Researcher: A tryptophan on a strand of the molybdopterin synthase catalytic subunit marks the site for this 82-residue helical minibinder.

The target sequence is: MIEITSHNIDVQKVIQAAYSADCGAVNVFIGTVRDHSRGKTIRHLEYEAYPPMAEKMIHRIIEEMKQRWDVRRVAVSHRTGRLKIGDIAVVIAVATPHRKDAFEACQYCIDRLKQIVPIWKKEVSVDGETWVDSHA

The starting design is: DIEKDRFIRQLKIFIILANEFNSPEHGQDVFDFLLWIVKKAGSKKYENEVIDVYRENDVDDPTFVDRLIALAERILREVKAQ

This is the structural model for those sequences.
């Protein structure tokens, strides 16, 4: 399951999409909107994406994960549009036979997503607006 | 200018992605992405340049993605110089 959506993420749906009978672990990452960033008070975030390539890049990341770890299923949902403080921006669920791979592969997934997926974040603070590189 | 900043950031990610997807099977997708970026920037000049690469070349040609990367790199340099 790979989803780029302007709607609230259904967290349970994402987790359920990763279940597999041959897996004993599902590791979940939930990214939320914080009330501050780089010394500034955040009013809200705006996520912009190019979904066709975002989906292809997430597929590429899942292939990379399966080459390095015994990853059986991966589900990813990323929200776009305007997000308030505390809103869920991204949910990743990674299913593996044993827990160590689930932790390592899940961390790899979010780190690579921030590096290569065409999703941009605009931070709207009390002092103004700025686009933030997620590809550091 | 926040719009110029967005354009620069989008061109930078395009260059990264096009290098990751640099093969003939992805030519159409890479073209569609760069076209979307230049249209969102509102530049008719750059839009026409991107379209010209598409019209003058076969998307299945092994150099097609390379031509789009070179164009994006030039656009990025020009925008930064403004």
């Amino acid at each position: 399951m790979i989803e780029i959506t302007s709607h609230n993420i259904d967290v349970q749906k994402v987790i359920q999409a990763a279940y597999s009978a041959d897996c004993g672990a599902v590791n979940v990452f939930i990214g939320t909107v914080r009330d501050h960033s780089r010394g500034k008070t955040i009013r809200h975030l705006e996520y912009e994406a190019y979904p066709p390539m975002a989906e292809k890049m997430i597929h590429r990341i899942i292939e990379e994960m399966k080459q390095r770890w015994d990853v059986r299923r991966v589900a990813v949902s990323h929200r776009t549009g305007r997000l308030k403080i505390g809103d869920i921006a991204v949910v990743i669920a990674v299913a593996t036979p044993h827990r160590k791979d689930a932790f390592e592969a899940c961390q790899y997934c979010i780190d690579r997503l921030k590096q290569i997926v065409p999703i941009w974040k605009k931070e709207v603070s009390v002092d103004g607006e700025t686009w933030v590189d997620s590809h550091a | 200018d926040i719009e110029k900043d967005r354009f620069i950031r989008q061109l930078k990610i395009f260059i990264i992605l096009a290098n990751e997807f640099n093969s003939p099977e992805h030519g159409q997708d890479v073209f569609d992405f760069l076209l979307w970026i230049v249209k969102k920037a509102g530049s008719k000049k750059y839009e026409n340049e991107v379209i010209d690469v598409y019209r003058e070349n076969d998307v299945d040609d092994p150099t097609f993605v390379d031509r789009l990367i070179a164009l994006a790199e030039r656009i990025l340099r020009e925008v930064k110089a403004q």

How do they fit together?

Modeller: These structures and their effects on binding are a prediction model's plausible guesses, and none is measured. The binder's first two helices lie across that tryptophan, the target's W120, and its neighbours Y50, M53, M57 and P118. Around them the target presents W131 and charged residues, including E48, K56, R60 and D133.

Researcher: In the binder's first helix, Q10 hydrogen-bonds to the target's E48 and rests against W120. What does Q10->F do?

Modeller: That mutant is a poorer predicted binder. Phenylalanine still meets W120 but cannot hydrogen-bond to E48, and the binder's I2 and I13 lose touch with the target's W131 and P118, respectively. A polar group probably suits this spot beside a carboxylate.

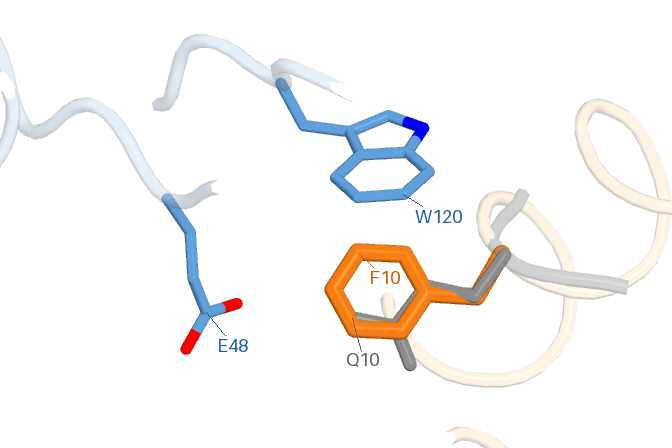
Q10->F beside target E48 and W120, with the old side chain gray, the new one orange and target residues blue. Dashes in these pictures mark polar contacts in a single prediction; the text counts only contacts that most of the models share.

Researcher: F33, in the binder's second helix, sits among the target's Y50, M53, P118 and W120. What about F33->Y?

Modeller: It is a poorer predicted binder than the start. Tyrosine keeps the same neighbours, but changes elsewhere include the loss of the binder's Q10 hydrogen bond to E48. The added hydroxyl may be costly in such nonpolar surroundings.

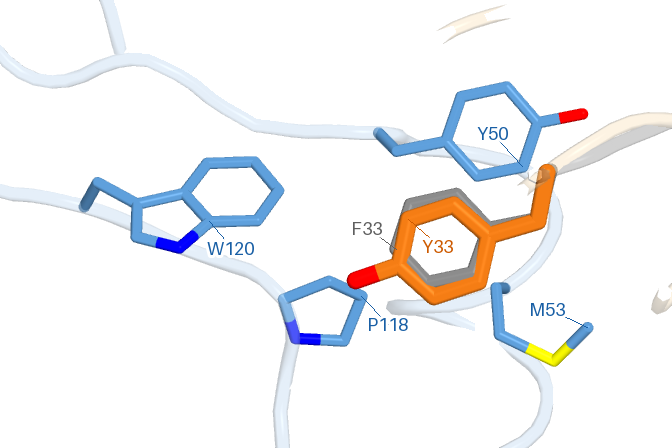
F33->Y among target Y50, M53, P118 and W120.

Researcher: The binder's R6, in the first helix, forms a salt bridge with the target's E48 and lies against W131. How does R6->W fare?

Modeller: The result is a far poorer predicted binder. Its placement on the target is too uncertain to describe new contacts. Losing the charge pair and adding a bulky, rigid ring could both contribute.

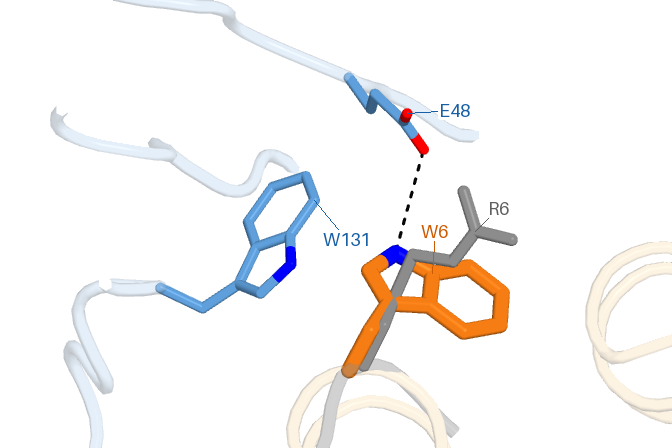
R6->W with target E48 and W131.

Researcher: The binder's F21, in the first helix, touches the target's M53, K56 and M57, while W36, in the second, covers E48, Y50 and W120. What happens with F21->E plus W36->M?

Modeller: Together they make a far poorer predicted binder. E21 keeps M57 and pairs with the target's R60 but leaves M53 and K56, and M36 reaches only Y50. Lost aromatic surface is a likely cause, though neither substitution can be blamed individually.

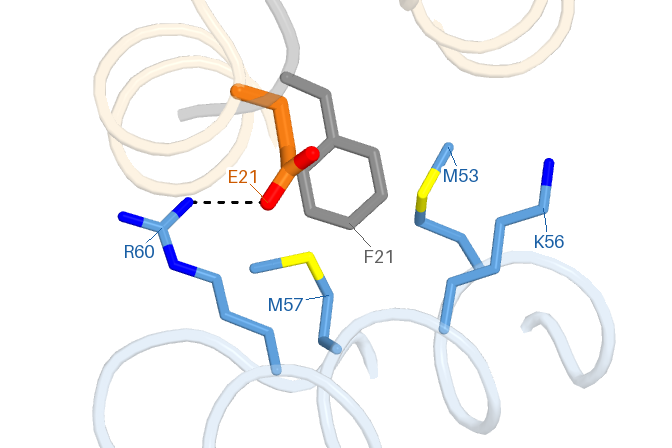
F21->E with target M53, K56, M57 and R60.

Researcher: Early in the binder's first helix, I2 leans on the target's K122, E129 and W131. Suppose I2->N comes with W36->N, replacing that same tryptophan.

Modeller: This is also a far poorer predicted binder. N2 trades its packing for a hydrogen bond to E129, and N36 retains only Y50. Small polar side chains probably cover too little of the target, but their separate effects are unknown.

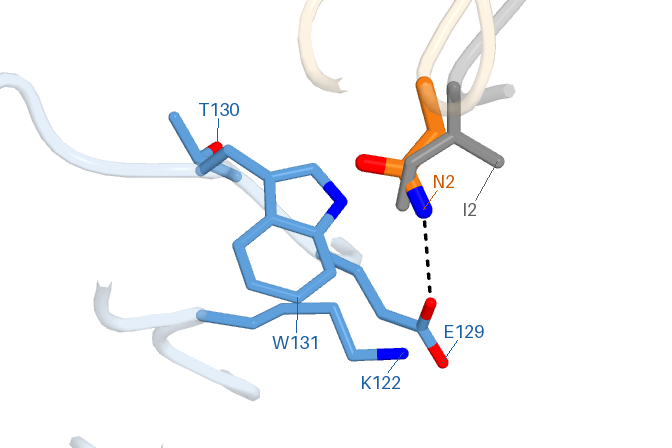
I2->N with target K122, E129, T130 and W131.

Researcher: Midway along the binder's first helix, I13 contacts the target's P118, W120 and H135. What does I13->T give?

Modeller: A far better predicted binder, which becomes the best design so far. Threonine stays against P118 and W120 and adds a hydrogen bond to W120, while the binder's E20 switches its salt bridge from the target's R60 to R112. The smaller side chain, its hydroxyl, or both may improve the fit.

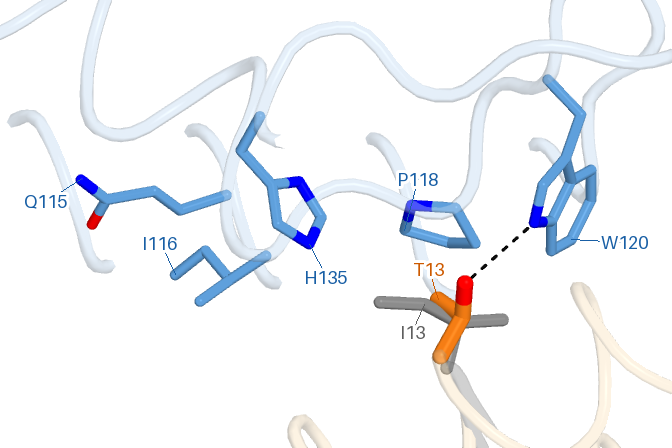
I13->T with target Q115, I116, P118, W120 and H135.

Researcher: With T13 carried forward, consider K40->R in the binder's second helix, where lysine forms a salt bridge with the target's E48.

Modeller: Predicted binding is about the same, so K40 stays. Arginine lies against E48 and preserves the bridge, suggesting that either positive side chain serves.

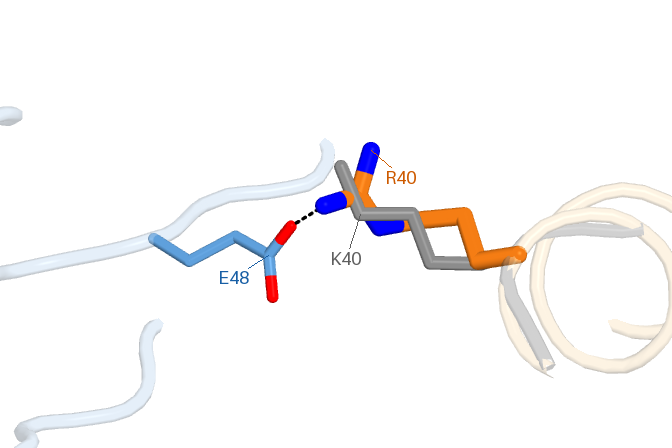
K40->R beside target E48.

Researcher: The binder's F21 now touches the target's M53, K56, M57 and R60. What about F21->M alone?

Modeller: It is a comparable predicted binder and is not kept. Methionine holds on to M53 and M57 while letting go of K56 and R60. Nonpolar contact with the target's methionines seems sufficient without an aromatic ring.

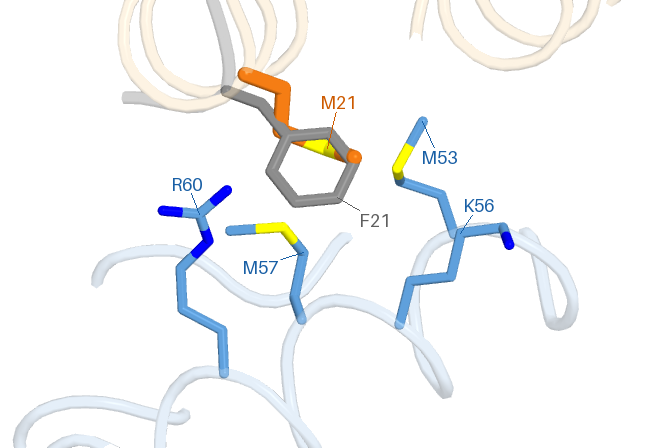
F21->M with target M53, K56, M57 and R60.

Researcher: E20, in the binder's first helix, has a backbone hydrogen bond to the target's R60 and a salt bridge with R112, but sits near the negative E64. How does E20->Q compare?

Modeller: It is much the same as a predicted binder, so E20 remains. Glutamine hydrogen-bonds to R60. Removing the charge may give up attraction to R112 and relieve repulsion from E64 in similar measure.

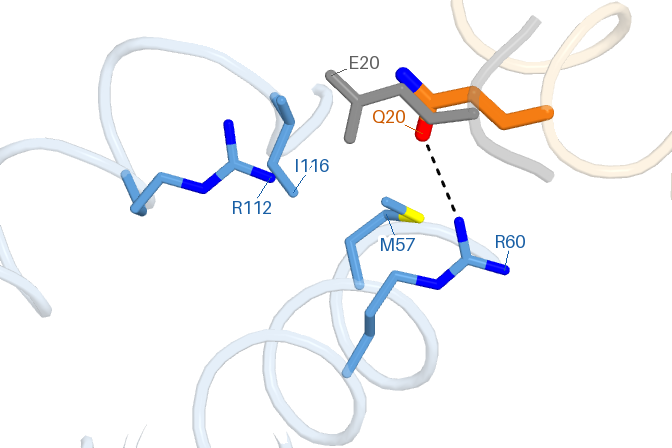
E20->Q with target M57, R60, R112 and I116.

Researcher: What if the binder's R6, still paired with the target's E48 and touching W131, takes the substitution R6->V?

Modeller: That is a poorer predicted binder than the best design so far. Valine maintains contact with W131 but offers E48 no charge, which suggests that the salt bridge matters.

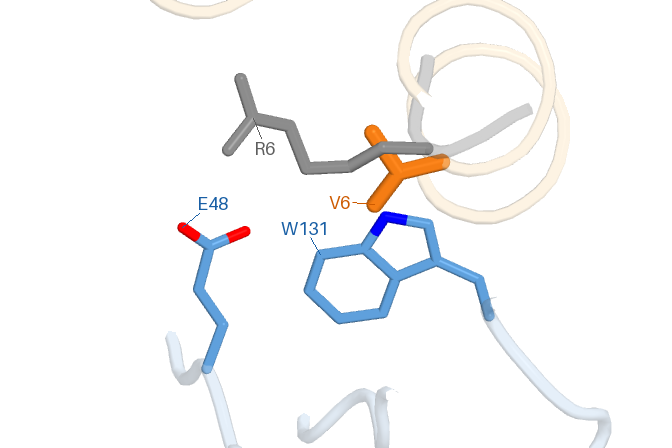
R6->V with target E48 and W131.

Researcher: L17, in the binder's first helix, lies against the target's M53, M57 and P118. What comes of L17->I?

Modeller: The mutant is a better predicted binder and is carried forward. Isoleucine keeps those neighbours and also reaches the target's I116, while the binder's E20 regains its salt bridge with R60. Branching closer to the backbone probably fits this hydrophobic patch more snugly.

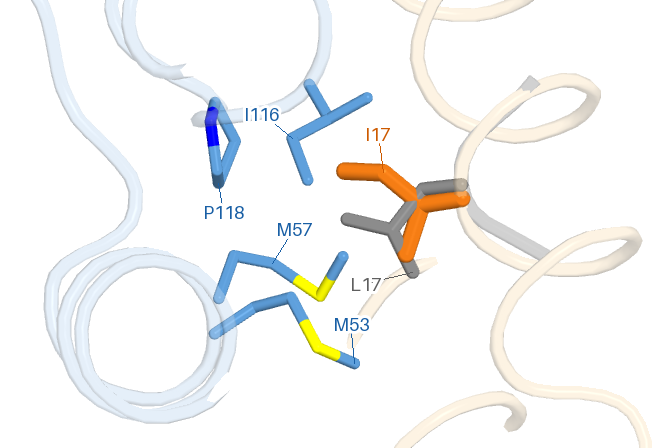
L17->I among target M53, M57, I116 and P118.

Researcher: Take R6->Y with F33->N. These replace the binder's arginine beside the target's E48 and W131, and its phenylalanine among Y50, M53, P118 and W120.

Modeller: The pair yields a far poorer predicted binder. Y6 hydrogen-bonds to E48 and touches W120 and W131, but has no salt bridge, and N33 loses P118 and W120. The missing charge and the missing ring could each be responsible.

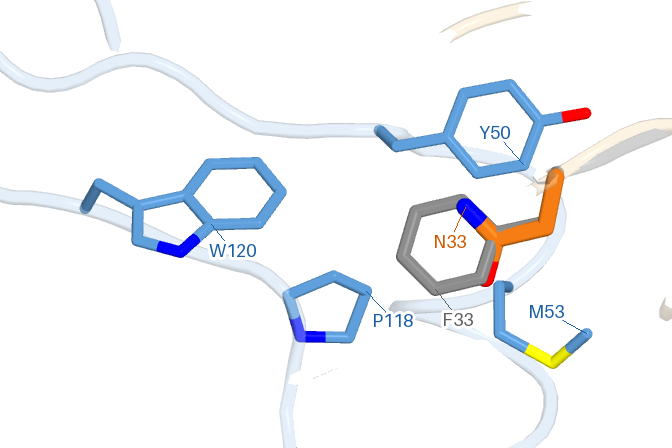
F33->N among target Y50, M53, P118 and W120.

Researcher: The binder's E20 now bridges to the target's R60 and R112, still near E64. What does E20->A do?

Modeller: It leaves predicted binding essentially unchanged and is not adopted. Alanine keeps only the backbone hydrogen bond to R60. As with glutamine, the charge appears to bring little net benefit.

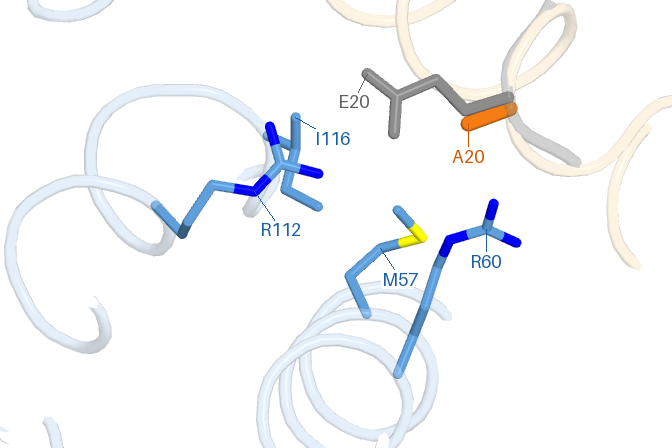
E20->A with target M57, R60, R112 and I116.

Researcher: R9, in the binder's first helix, hydrogen-bonds to the backbone of the target's W131, touches W131 and V132, and forms a salt bridge with D133. And R9->K?

Modeller: It is a similar predicted binder, so R9 stays. Lysine preserves the hydrogen bond and packing, and touches D133 without a salt bridge. That bridge therefore looks dispensable.

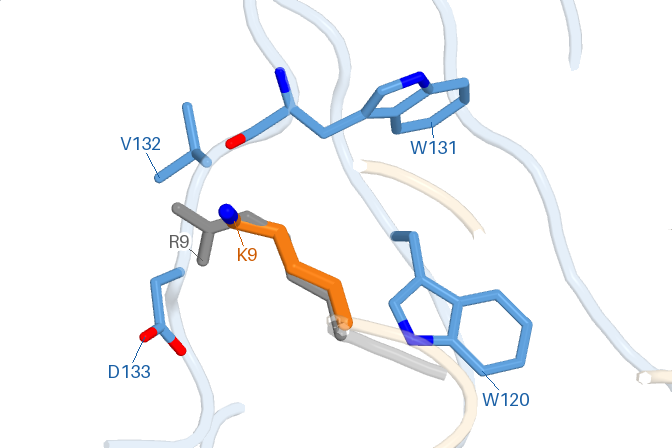
R9->K with target W120, W131, V132 and D133.

Researcher: The binder's F33 still sits among the target's Y50, M53, P118 and W120. How does F33->Y fare with T13 and I17 present?

Modeller: Again it makes a poorer predicted binder. The contacts are unchanged and do not explain why. A penalty for sheltering the hydroxyl from water would fit both tyrosine mutants.

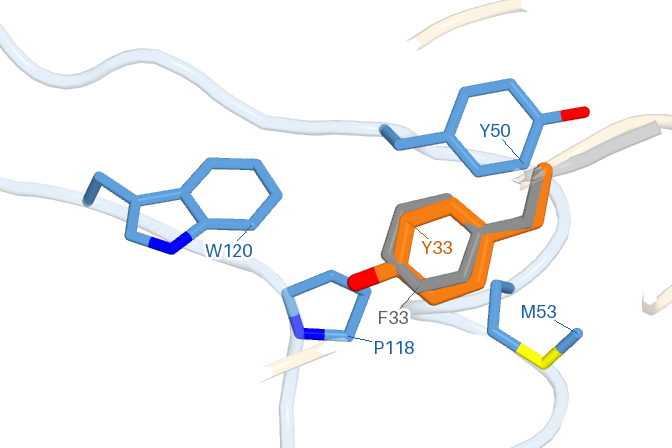
F33->Y with target Y50, M53, P118 and W120.

Researcher: K44, in the binder's third helix, has no consistent contact with the target. What follows from K44->E?

Modeller: The mutant is neither a better nor a poorer predicted binder, and K44 is retained. Glutamate finds no lasting partner either, so the charge reversal is probably too distant to matter.

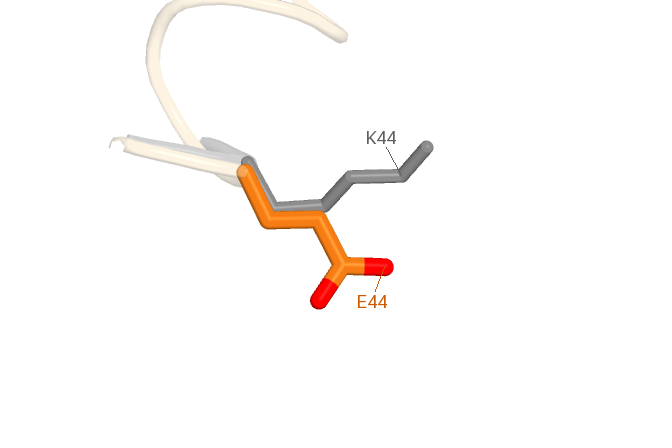
K44->E, with no target residue near enough to be drawn.

Researcher: What about R9->L with F21->L? The binder's R9 engages the target's W131, V132 and D133, and F21 covers M53, K56, M57 and R60.

Modeller: This is a better predicted binder, and both substitutions join the best design so far. L9 gives up arginine's polar bonds and lies against W120, W131 and D133, while L21 keeps phenylalanine's partners. Elsewhere, the binder's K12 forms a salt bridge with D133, its I16 meets H135, and its H26 hydrogen-bonds to K56. Leucine may suit the target's tryptophans while K12 takes over the charge pairing, but neither substitution appears alone, so the credit belongs to the pair.

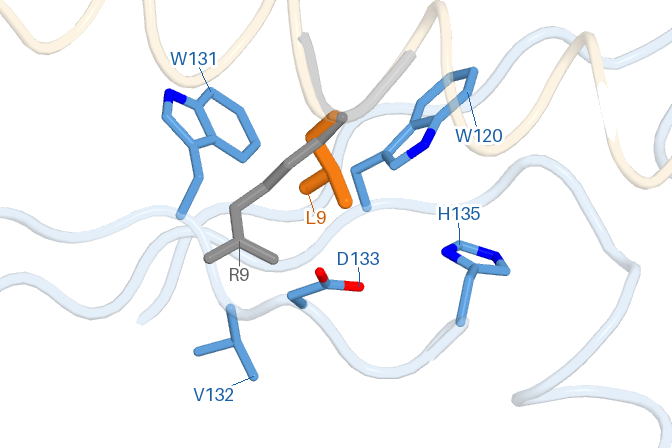
R9->L with target W120, W131, V132, D133 and H135.

Researcher: The binder's L9 touches the target's W120, W131 and D133. Its T13 contacts P118, W120 and H135, hydrogen-bonding to both rings. What do L9->V and T13->M do together?

Modeller: They give an equivalent predicted binder, and neither is kept. V9 loses W131, while M13 gives up the hydrogen bonds but extends to the target's I116 and V117. Broader packing may offset those losses, so a hydroxyl at binder position 13 does not seem essential.

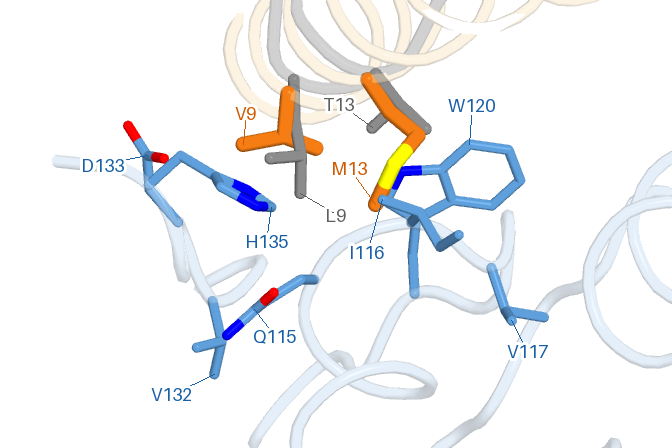
T13->M and L9->V with target Q115, I116, V117, W120, V132, D133 and H135.

Researcher: Which design is best overall?

Modeller: The one carrying R9->L, I13->T, L17->I and F21->L. It is a far better predicted binder than the start, with a confidently modelled interface.

Its sequence is: DIEKDRFILQLKTFIIIANELNSPEHGQDVFDFLLWIVKKAGSKKYENEVIDVYRENDVDDPTFVDRLIALAERILREVKAQ

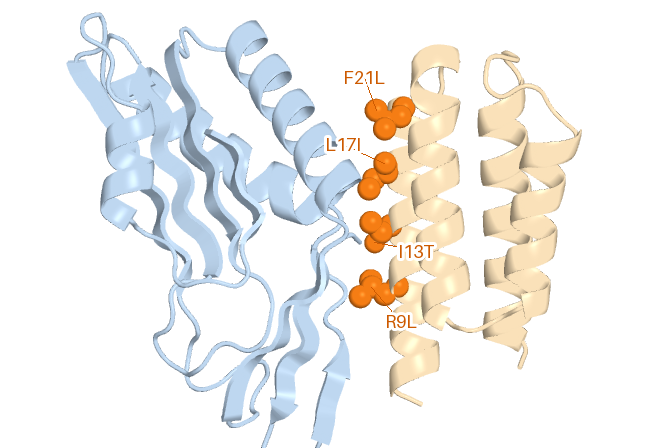
The whole final complex, with the target pale blue, the binder pale orange and side chains that differ from the start as orange spheres.

Researcher: What does this target want from a binder?

Modeller: The predictions favor close nonpolar packing across the target's W120, P118, Y50, M53 and M57. On the binder, that means isoleucine over leucine at 17, phenylalanine at 33, and a hydrophobic residue at 21, where leucine, phenylalanine and methionine all appear to fit. At 13 they strongly favor threonine over isoleucine, although methionine is tolerated alongside V9. Leucine at 9 is favored in combination with L21. The binder's I2 and W36 look worth keeping, on evidence from paired substitutions only.

They also favor polar partners for the target's E48: the binder's R6, Q10, and lysine or arginine at 40. Charge at binder positions 20 and 44 seems to matter little. The changes to avoid, by these predictions, are replacing R6 or Q10 with hydrophobic residues, adding a hydroxyl to F33, and probably swapping the binder's large nonpolar contacts for small polar or charged side chains.